# Reshaping a minibinder against a Nocardioides acetyltransferase

The binder covers one face of a helix on a putative acetyltransferase from Nocardioides, along with parts of the neighboring loops. Alanines, leucines and a methionine line this face, with glutamates around its edges. The binder, a 69-residue miniprotein, lays two helices across it.

Target sequence: MTALVDPDTARWQSWAAMVEDFGGTTEMHGSGHWFLEGDPVPTEAGCAAFVLMTELTAPGDLDGTRVPSSYFWITDGDGGPDDEVVGFLNLRHVLNDFLLEEGGHIGYSIRPAARRRGHASAALALAVAAAARLGIDRVLVTCEDDNDASRRTIEANGGVLEDVRNGKRRYWIATA

Starting binder: SGLSGEELERERRRAEAITKEVLKVAIRIFNSFNLTPEEQEEFVKQVIRIIFRVVFPDGDMEALDRLLN

All structures and outcomes here come from a structure prediction model, so real binding may differ.

At the start, the binder's first helix runs from target E44 and A45, past L52 and M53, to F35. Its second helix returns along target L56 and E55. Each set of swaps is made on the best design so far and compared with it.

## Design 1: V22W and F33W

Putting tryptophan at V22 in the first helix and at F33 in the following loop is predicted to weaken binding greatly. Originally, V22 rests against target A48 and L52, and F33 against target F35, T57 and R66. With both enlarged, the binder cannot be placed reliably. Crowding is plausible, but either swap could be responsible.

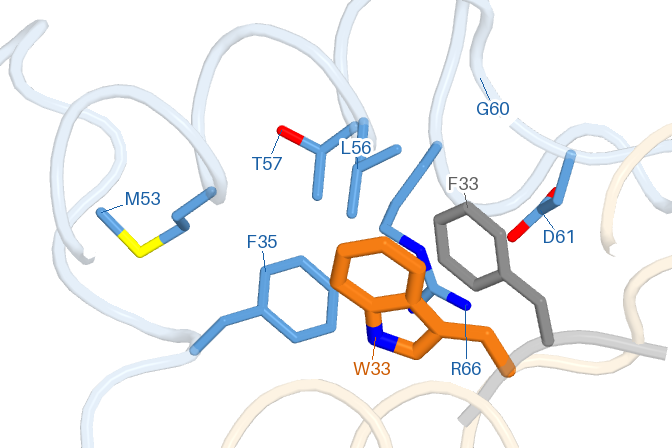
F33W laid onto the earlier pose, with the old side chain gray, the new one orange, and target residues including F35, T57 and R66 blue. In every panel, a dashed line is a polar contact in that particular model; the discussion ignores those that don't recur across predictions.

## Design 2: I29Y and E39W

For I29Y in the first helix with E39W in the second, the predicted effect is negative. I29 touches target F35, M53, L56 and T57, whereas tyrosine keeps only L56 and T57. E39 grazes target L62, and tryptophan finds no lasting partner. Binder V22, S32 and F33 also lose contacts, suggesting that the pair disturbs how the binder sits.

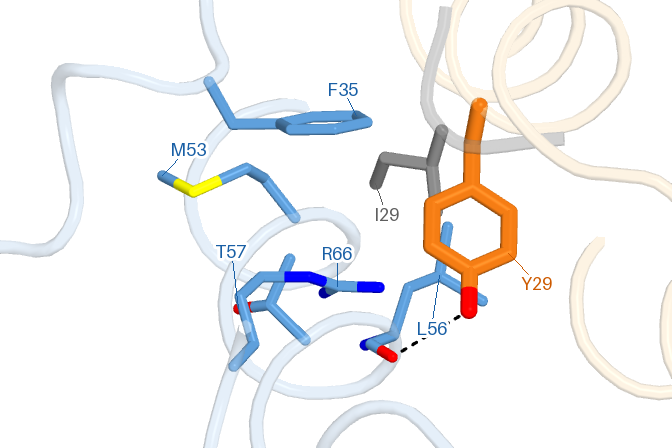
I29Y beside target F35, M53, L56 and T57.

## Design 3: V25I

V25I, in the first helix, is predicted to weaken binding. The valine sits among target A49, L52 and M53, in the middle of the covered face. Isoleucine is just one carbon larger, yet the complex no longer has a well-defined arrangement. I suspect there is very little spare room here.

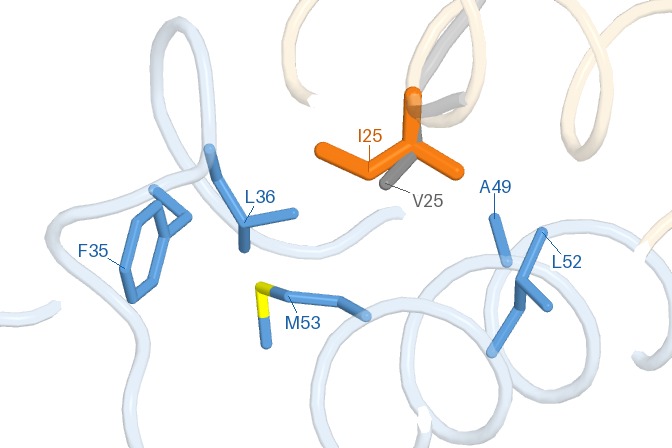
V25I among target A49, L52 and M53.

## Design 4: V25L

With V25L at the same site, the predicted effect is strongly negative. Valine's fit against target A49, L52 and M53 again gives way to an uncertain placement. Leucine is also hydrophobic but branches farther from the backbone, so size and shape seem to matter more here than greasiness.

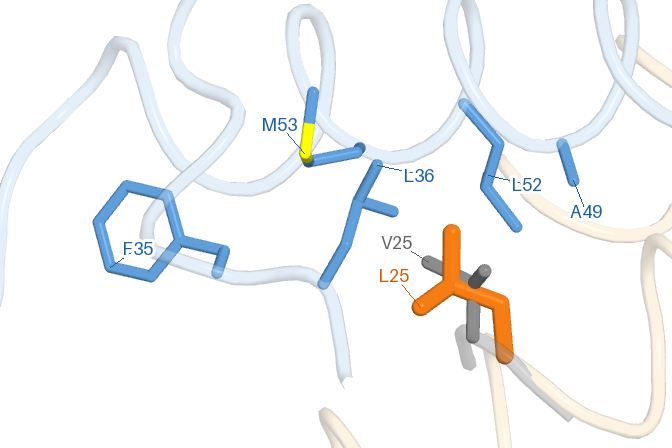
V25L with target A49, L52 and M53.

## Design 5: I18H and R53H

Histidines at I18 in the first helix and R53 in the second are predicted to weaken binding sharply. I18 covers target A45, while binder R53 forms a salt bridge with target E55. The variant has no dependable binding geometry. Histidine is more polar than isoleucine and, unlike arginine, mostly neutral, so both interactions could suffer.

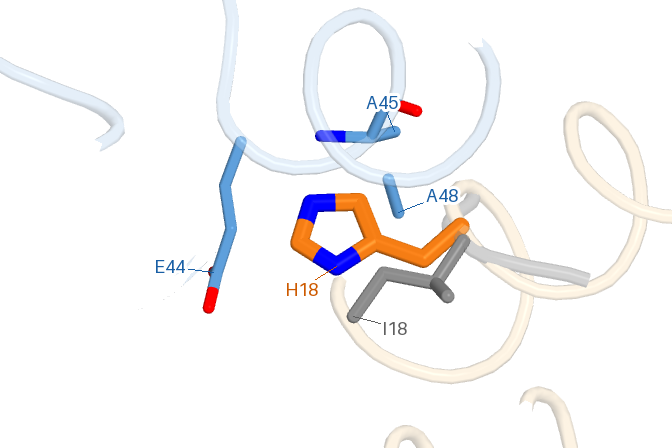
I18H laid onto the earlier pose, near target E44, A45 and A48.

## Design 6: V22W

On its own, V22W has a strongly negative predicted effect. The first-helix valine nestles against target A48 and L52, and with tryptophan there, no convincing complex emerges. The indole is probably too large for two closely approaching helices. This swap could account for design 1 by itself, which leaves the effect of F33W unknown.

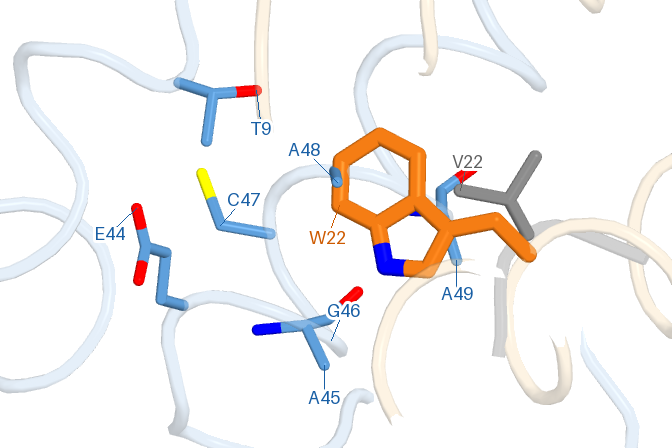
V22W laid onto the earlier pose, near target A45, A48 and A49.

## Design 7: A17F

Swapping A17 in the first helix for phenylalanine is predicted to weaken binding severely. The alanine only brushes target A45, yet the binder's position becomes uncertain once the ring is added. So light a contact does not explain so large an effect.

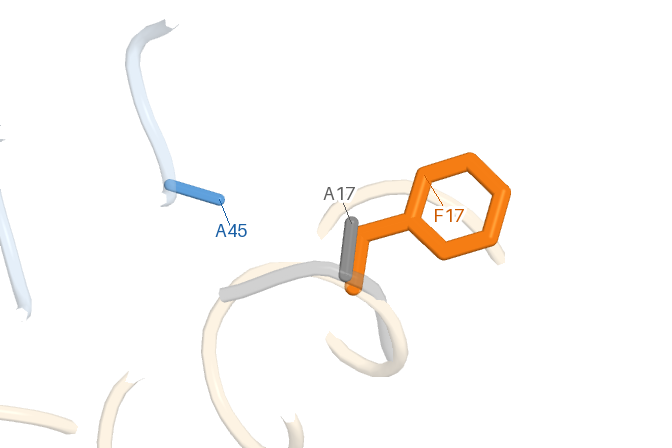
A17F next to target A45.

## Design 8: I29G and F33Q

The predicted effect of I29G, late in the first helix, and F33Q, in the loop, is strongly negative. Together the original side chains cover target F35, M53, L56, T57 and R66, and without them the binder has no clear seat. The likely cost is lost hydrophobic surface, and glycine may also loosen the helix.

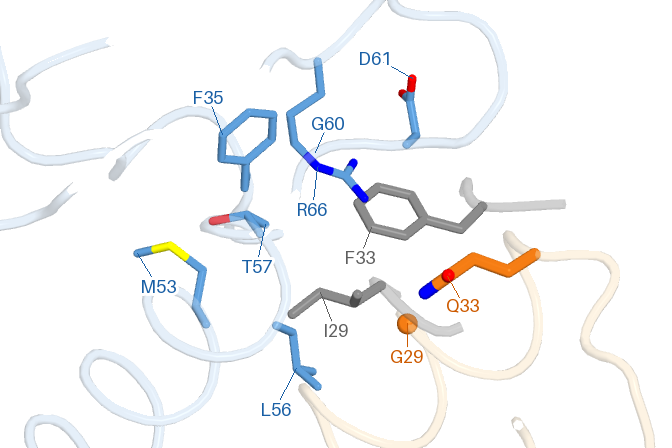
I29G and F33Q near target F35, M53, L56, T57 and R66.

## Design 9: I29V

I29V, in the first helix, is predicted to strengthen binding. Valine keeps target L56 and T57 but gives up F35 and M53. Elsewhere, binder I50 trades target E55 for V51, and V25 loses target L52. A shorter side chain may let the helices settle differently, though the contacts do not clearly explain the gain. This becomes the best design so far, and V29 is carried forward.

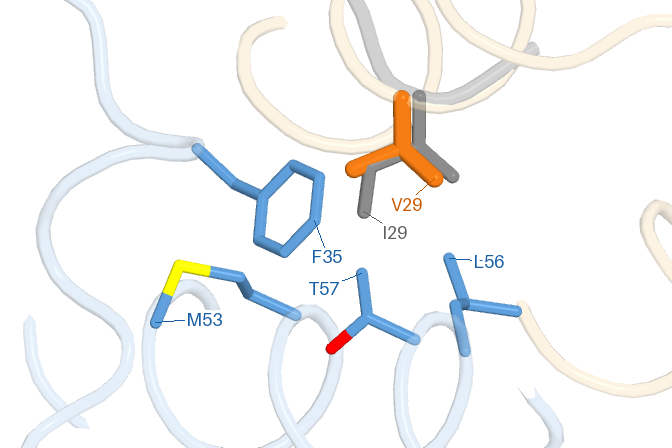
I29V beside target F35, M53, L56 and T57.

## Design 10: V25I

Repeated with V29 in place, V25I has a strongly negative predicted effect. V25 now lies against target A49 and M53, and isoleucine again leaves the docking unresolved. Trimming the side chain one helical turn away apparently makes no room at position 25.

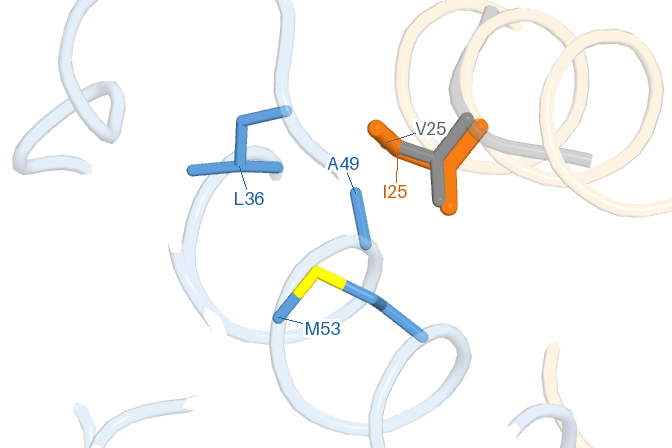
V25I near target L36, A49 and M53.

## Design 11: L3D and I50F

Together, L3D near the binder's N terminus and I50F in its second helix are predicted to strengthen binding. Position 3 has no persistent target contact before or after. I50 touches target V51 and L52, and phenylalanine extends that footprint to A48 and E55, while binder V54 lets go of target A48. The broad ring is the likelier contributor, although the swaps are not tested separately. Both join V29 in the best design so far.

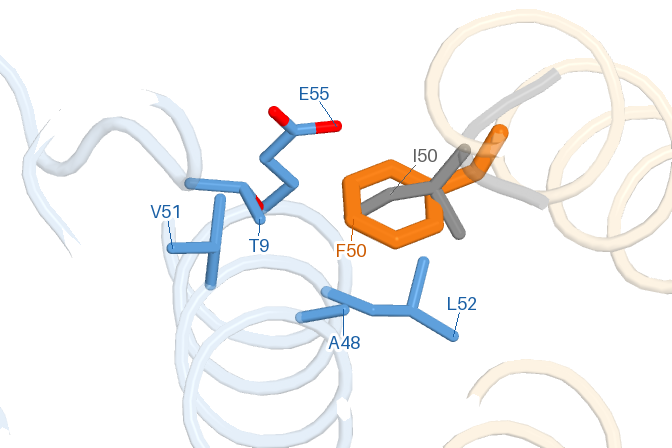
I50F with target A48, V51, L52 and E55.

## Design 12: E21Y and V25F

E21Y and V25F, on successive turns of the first helix, are predicted to weaken binding greatly. Beforehand, E21 leans on target A45, and V25 on target A49 and M53. Afterward there is no trustworthy pose to inspect. The result fits a size limit at position 25, though the tyrosine may contribute too.

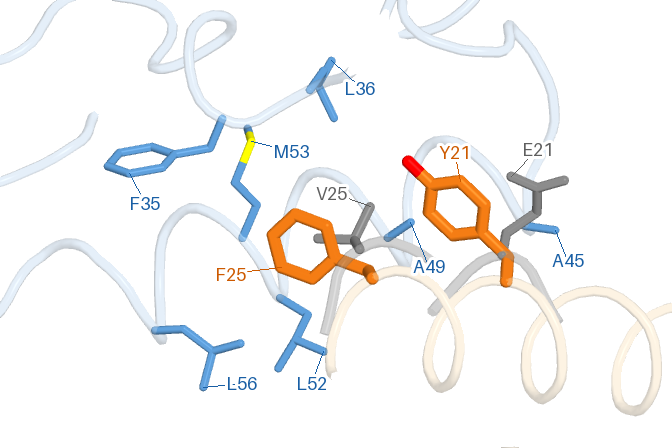
E21Y and V25F laid onto the earlier pose, near target A45, A49 and M53.

## Design 13: F50V

For F50V in the second helix, the predicted effect is strongly negative. The ring spans target A48, V51, L52 and E55, but valine reaches only L52. Binder V54 regains target A48 and F33 picks up target F35, without making up the difference. Since D3 is unchanged, this isolates position 50 and supports the idea that it needs a broad side chain.

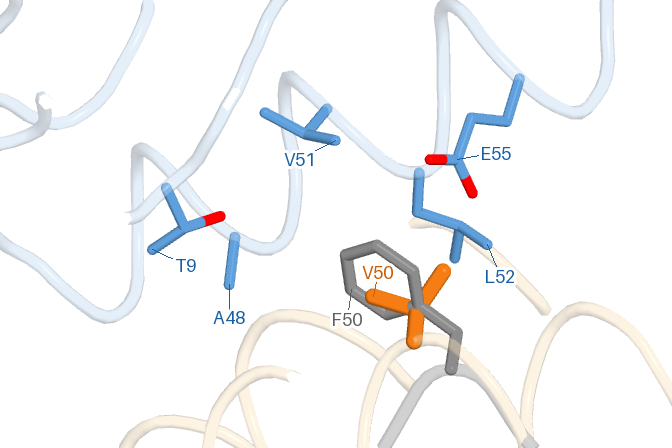
F50V facing target A48, V51, L52 and E55.

## Design 14: E7D and R28K

Two charge-preserving swaps in the first helix, E7D and R28K, leave predicted binding about the same. Neither acid at position 7 engages the target steadily. R28 lies along target L36 and E37, forming a salt bridge with the latter. Lysine touches target F35 and E37 without that bridge, and binder I18 gains target E44. The bridge may be dispensable, or offset by the new contacts. Neither swap is kept.

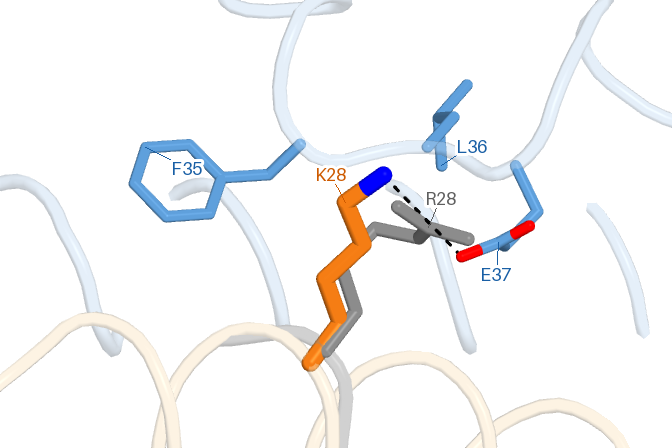
R28K alongside target F35, L36 and E37.

## Design 15: V22M and R53N

Combining V22M in the first helix with R53N in the second is predicted to weaken binding. Methionine keeps target A48 and L52 and adds A49, while the short, neutral asparagine loses the salt bridge to target E55. Binder V29, V47 and F50 also lose target L56, L52 and A48, respectively. The missing charge could be responsible, as could methionine nudging the surfaces apart.

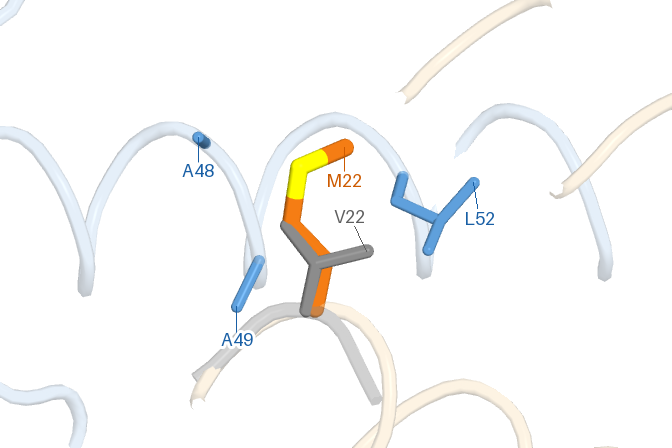
V22M against target A48, A49 and L52.

## Design 16: V25P and V29I

V25P with V29I, both in the first helix, has an essentially neutral predicted effect. Proline keeps valine's contacts with target A49 and M53, isoleucine recovers target F35 and M53, and binder R28 shifts from target L36 to F35. Proline usually strains a helix, but its compactness may suit this tight spot. The two swaps could also mask each other's effects, and neither is carried forward.

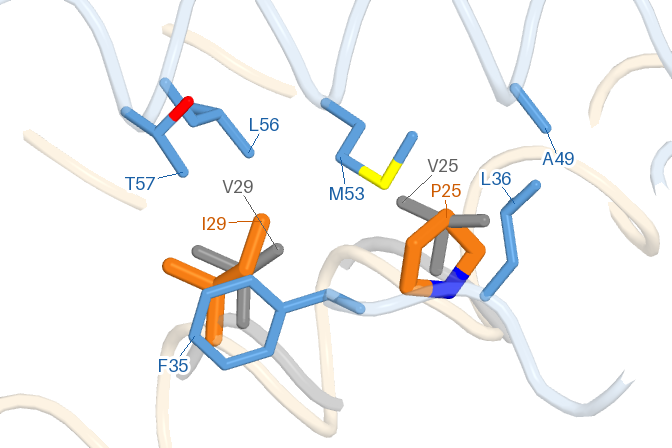
V25P and V29I with target F35, A49, M53, L56 and T57.

## Design 17: R14E and V22M

The first-helix pair R14E and V22M is predicted to weaken binding substantially. R14 forms a salt bridge with target E44, whereas glutamate makes no stable contact and brings a like charge toward that acid. Methionine again adds target A49, while binder V47 loses target L52 and F33 gains target F35. The drop is larger than in design 15, which points toward the charge reversal, although V22M is never tested alone.

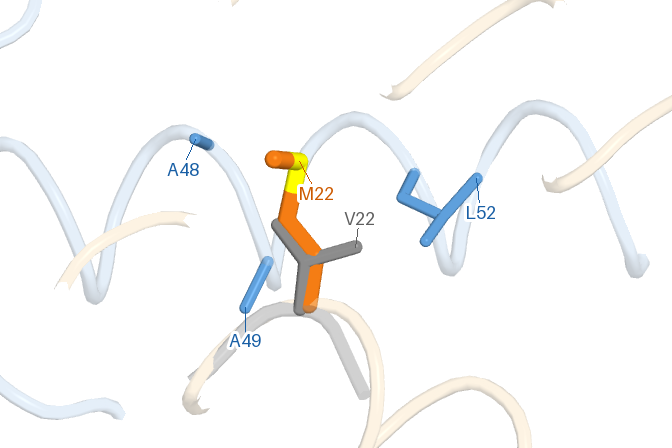
V22M near target A48, A49 and L52.

## Design 18: A17Y and Q46L

With A17Y in the first helix and Q46L in the second, the predicted effect is strongly negative. Tyrosine skims target A45 as alanine does, leucine keeps glutamine's contact with target L56, and binder I18 gains target E44. These contacts offer no explanation. The earlier A17F result casts suspicion on a ring at position 17, without clearing Q46L.

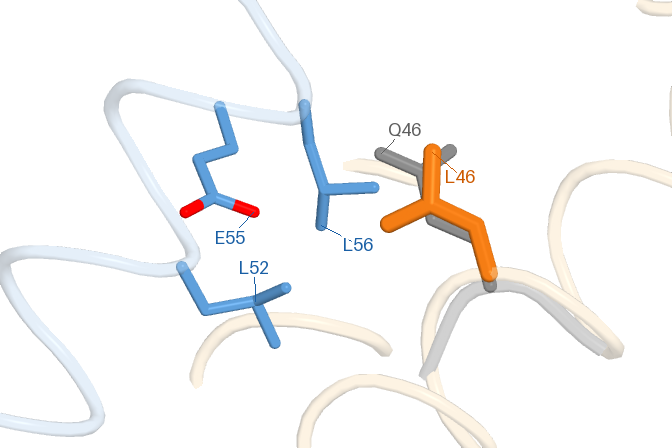
Q46L beside target L52, E55 and L56.

## The final design: L3D, I29V and I50F

Design 11 is the best overall. It is predicted to bind far more strongly than the starting binder, and its interface is modelled with confidence.

Final binder: SGDSGEELERERRRAEAITKEVLKVAIRVFNSFNLTPEEQEEFVKQVIRFIFRVVFPDGDMEALDRLLN

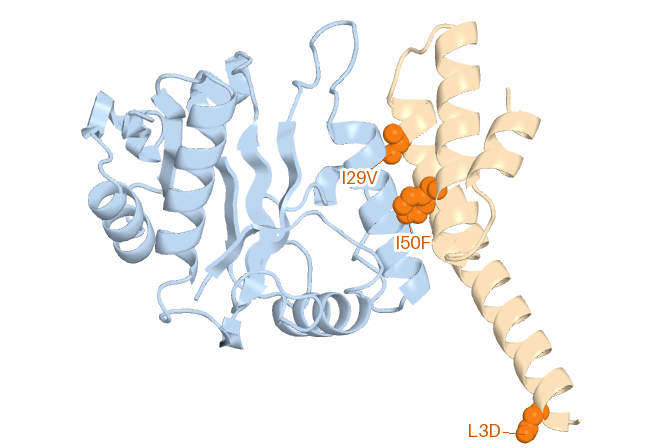
The whole final complex, with the target pale blue, the binder pale orange, and the side chains changed by L3D, I29V and I50F as orange spheres.

## What this target wants from a binder

The predictions favor compact hydrophobic side chains where the binder's first helix meets the target helix: V22 against target A48 and L52, V25 against A49 and M53, and V29 against L56 and T57. On the second helix they favor breadth, with F50 spreading over target A48, V51, L52 and E55. Around this core, binder I18 and E21 cover target A45, V47 meets target L52, F43 and Q46 meet target L56, and F33 reaches target T57, D61 and R66.

At the acidic rim, the favored design pairs binder R14 with target E44, R53 with E55, and R28 with E37. Lysine appears acceptable at position 28. Positive charge looks worth keeping at 14 and 53, though all this evidence comes from paired swaps.

The predictions argue against anything larger than valine at binder position 25, tryptophan at 22, an aromatic ring at 17, and shrinking F50 to valine. Designs with methionine at 22, or glycine or tyrosine at 29, also fare worse, always alongside another swap. Overall, they favor keeping the first helix's central side chains small and placing aromatic bulk at position 50.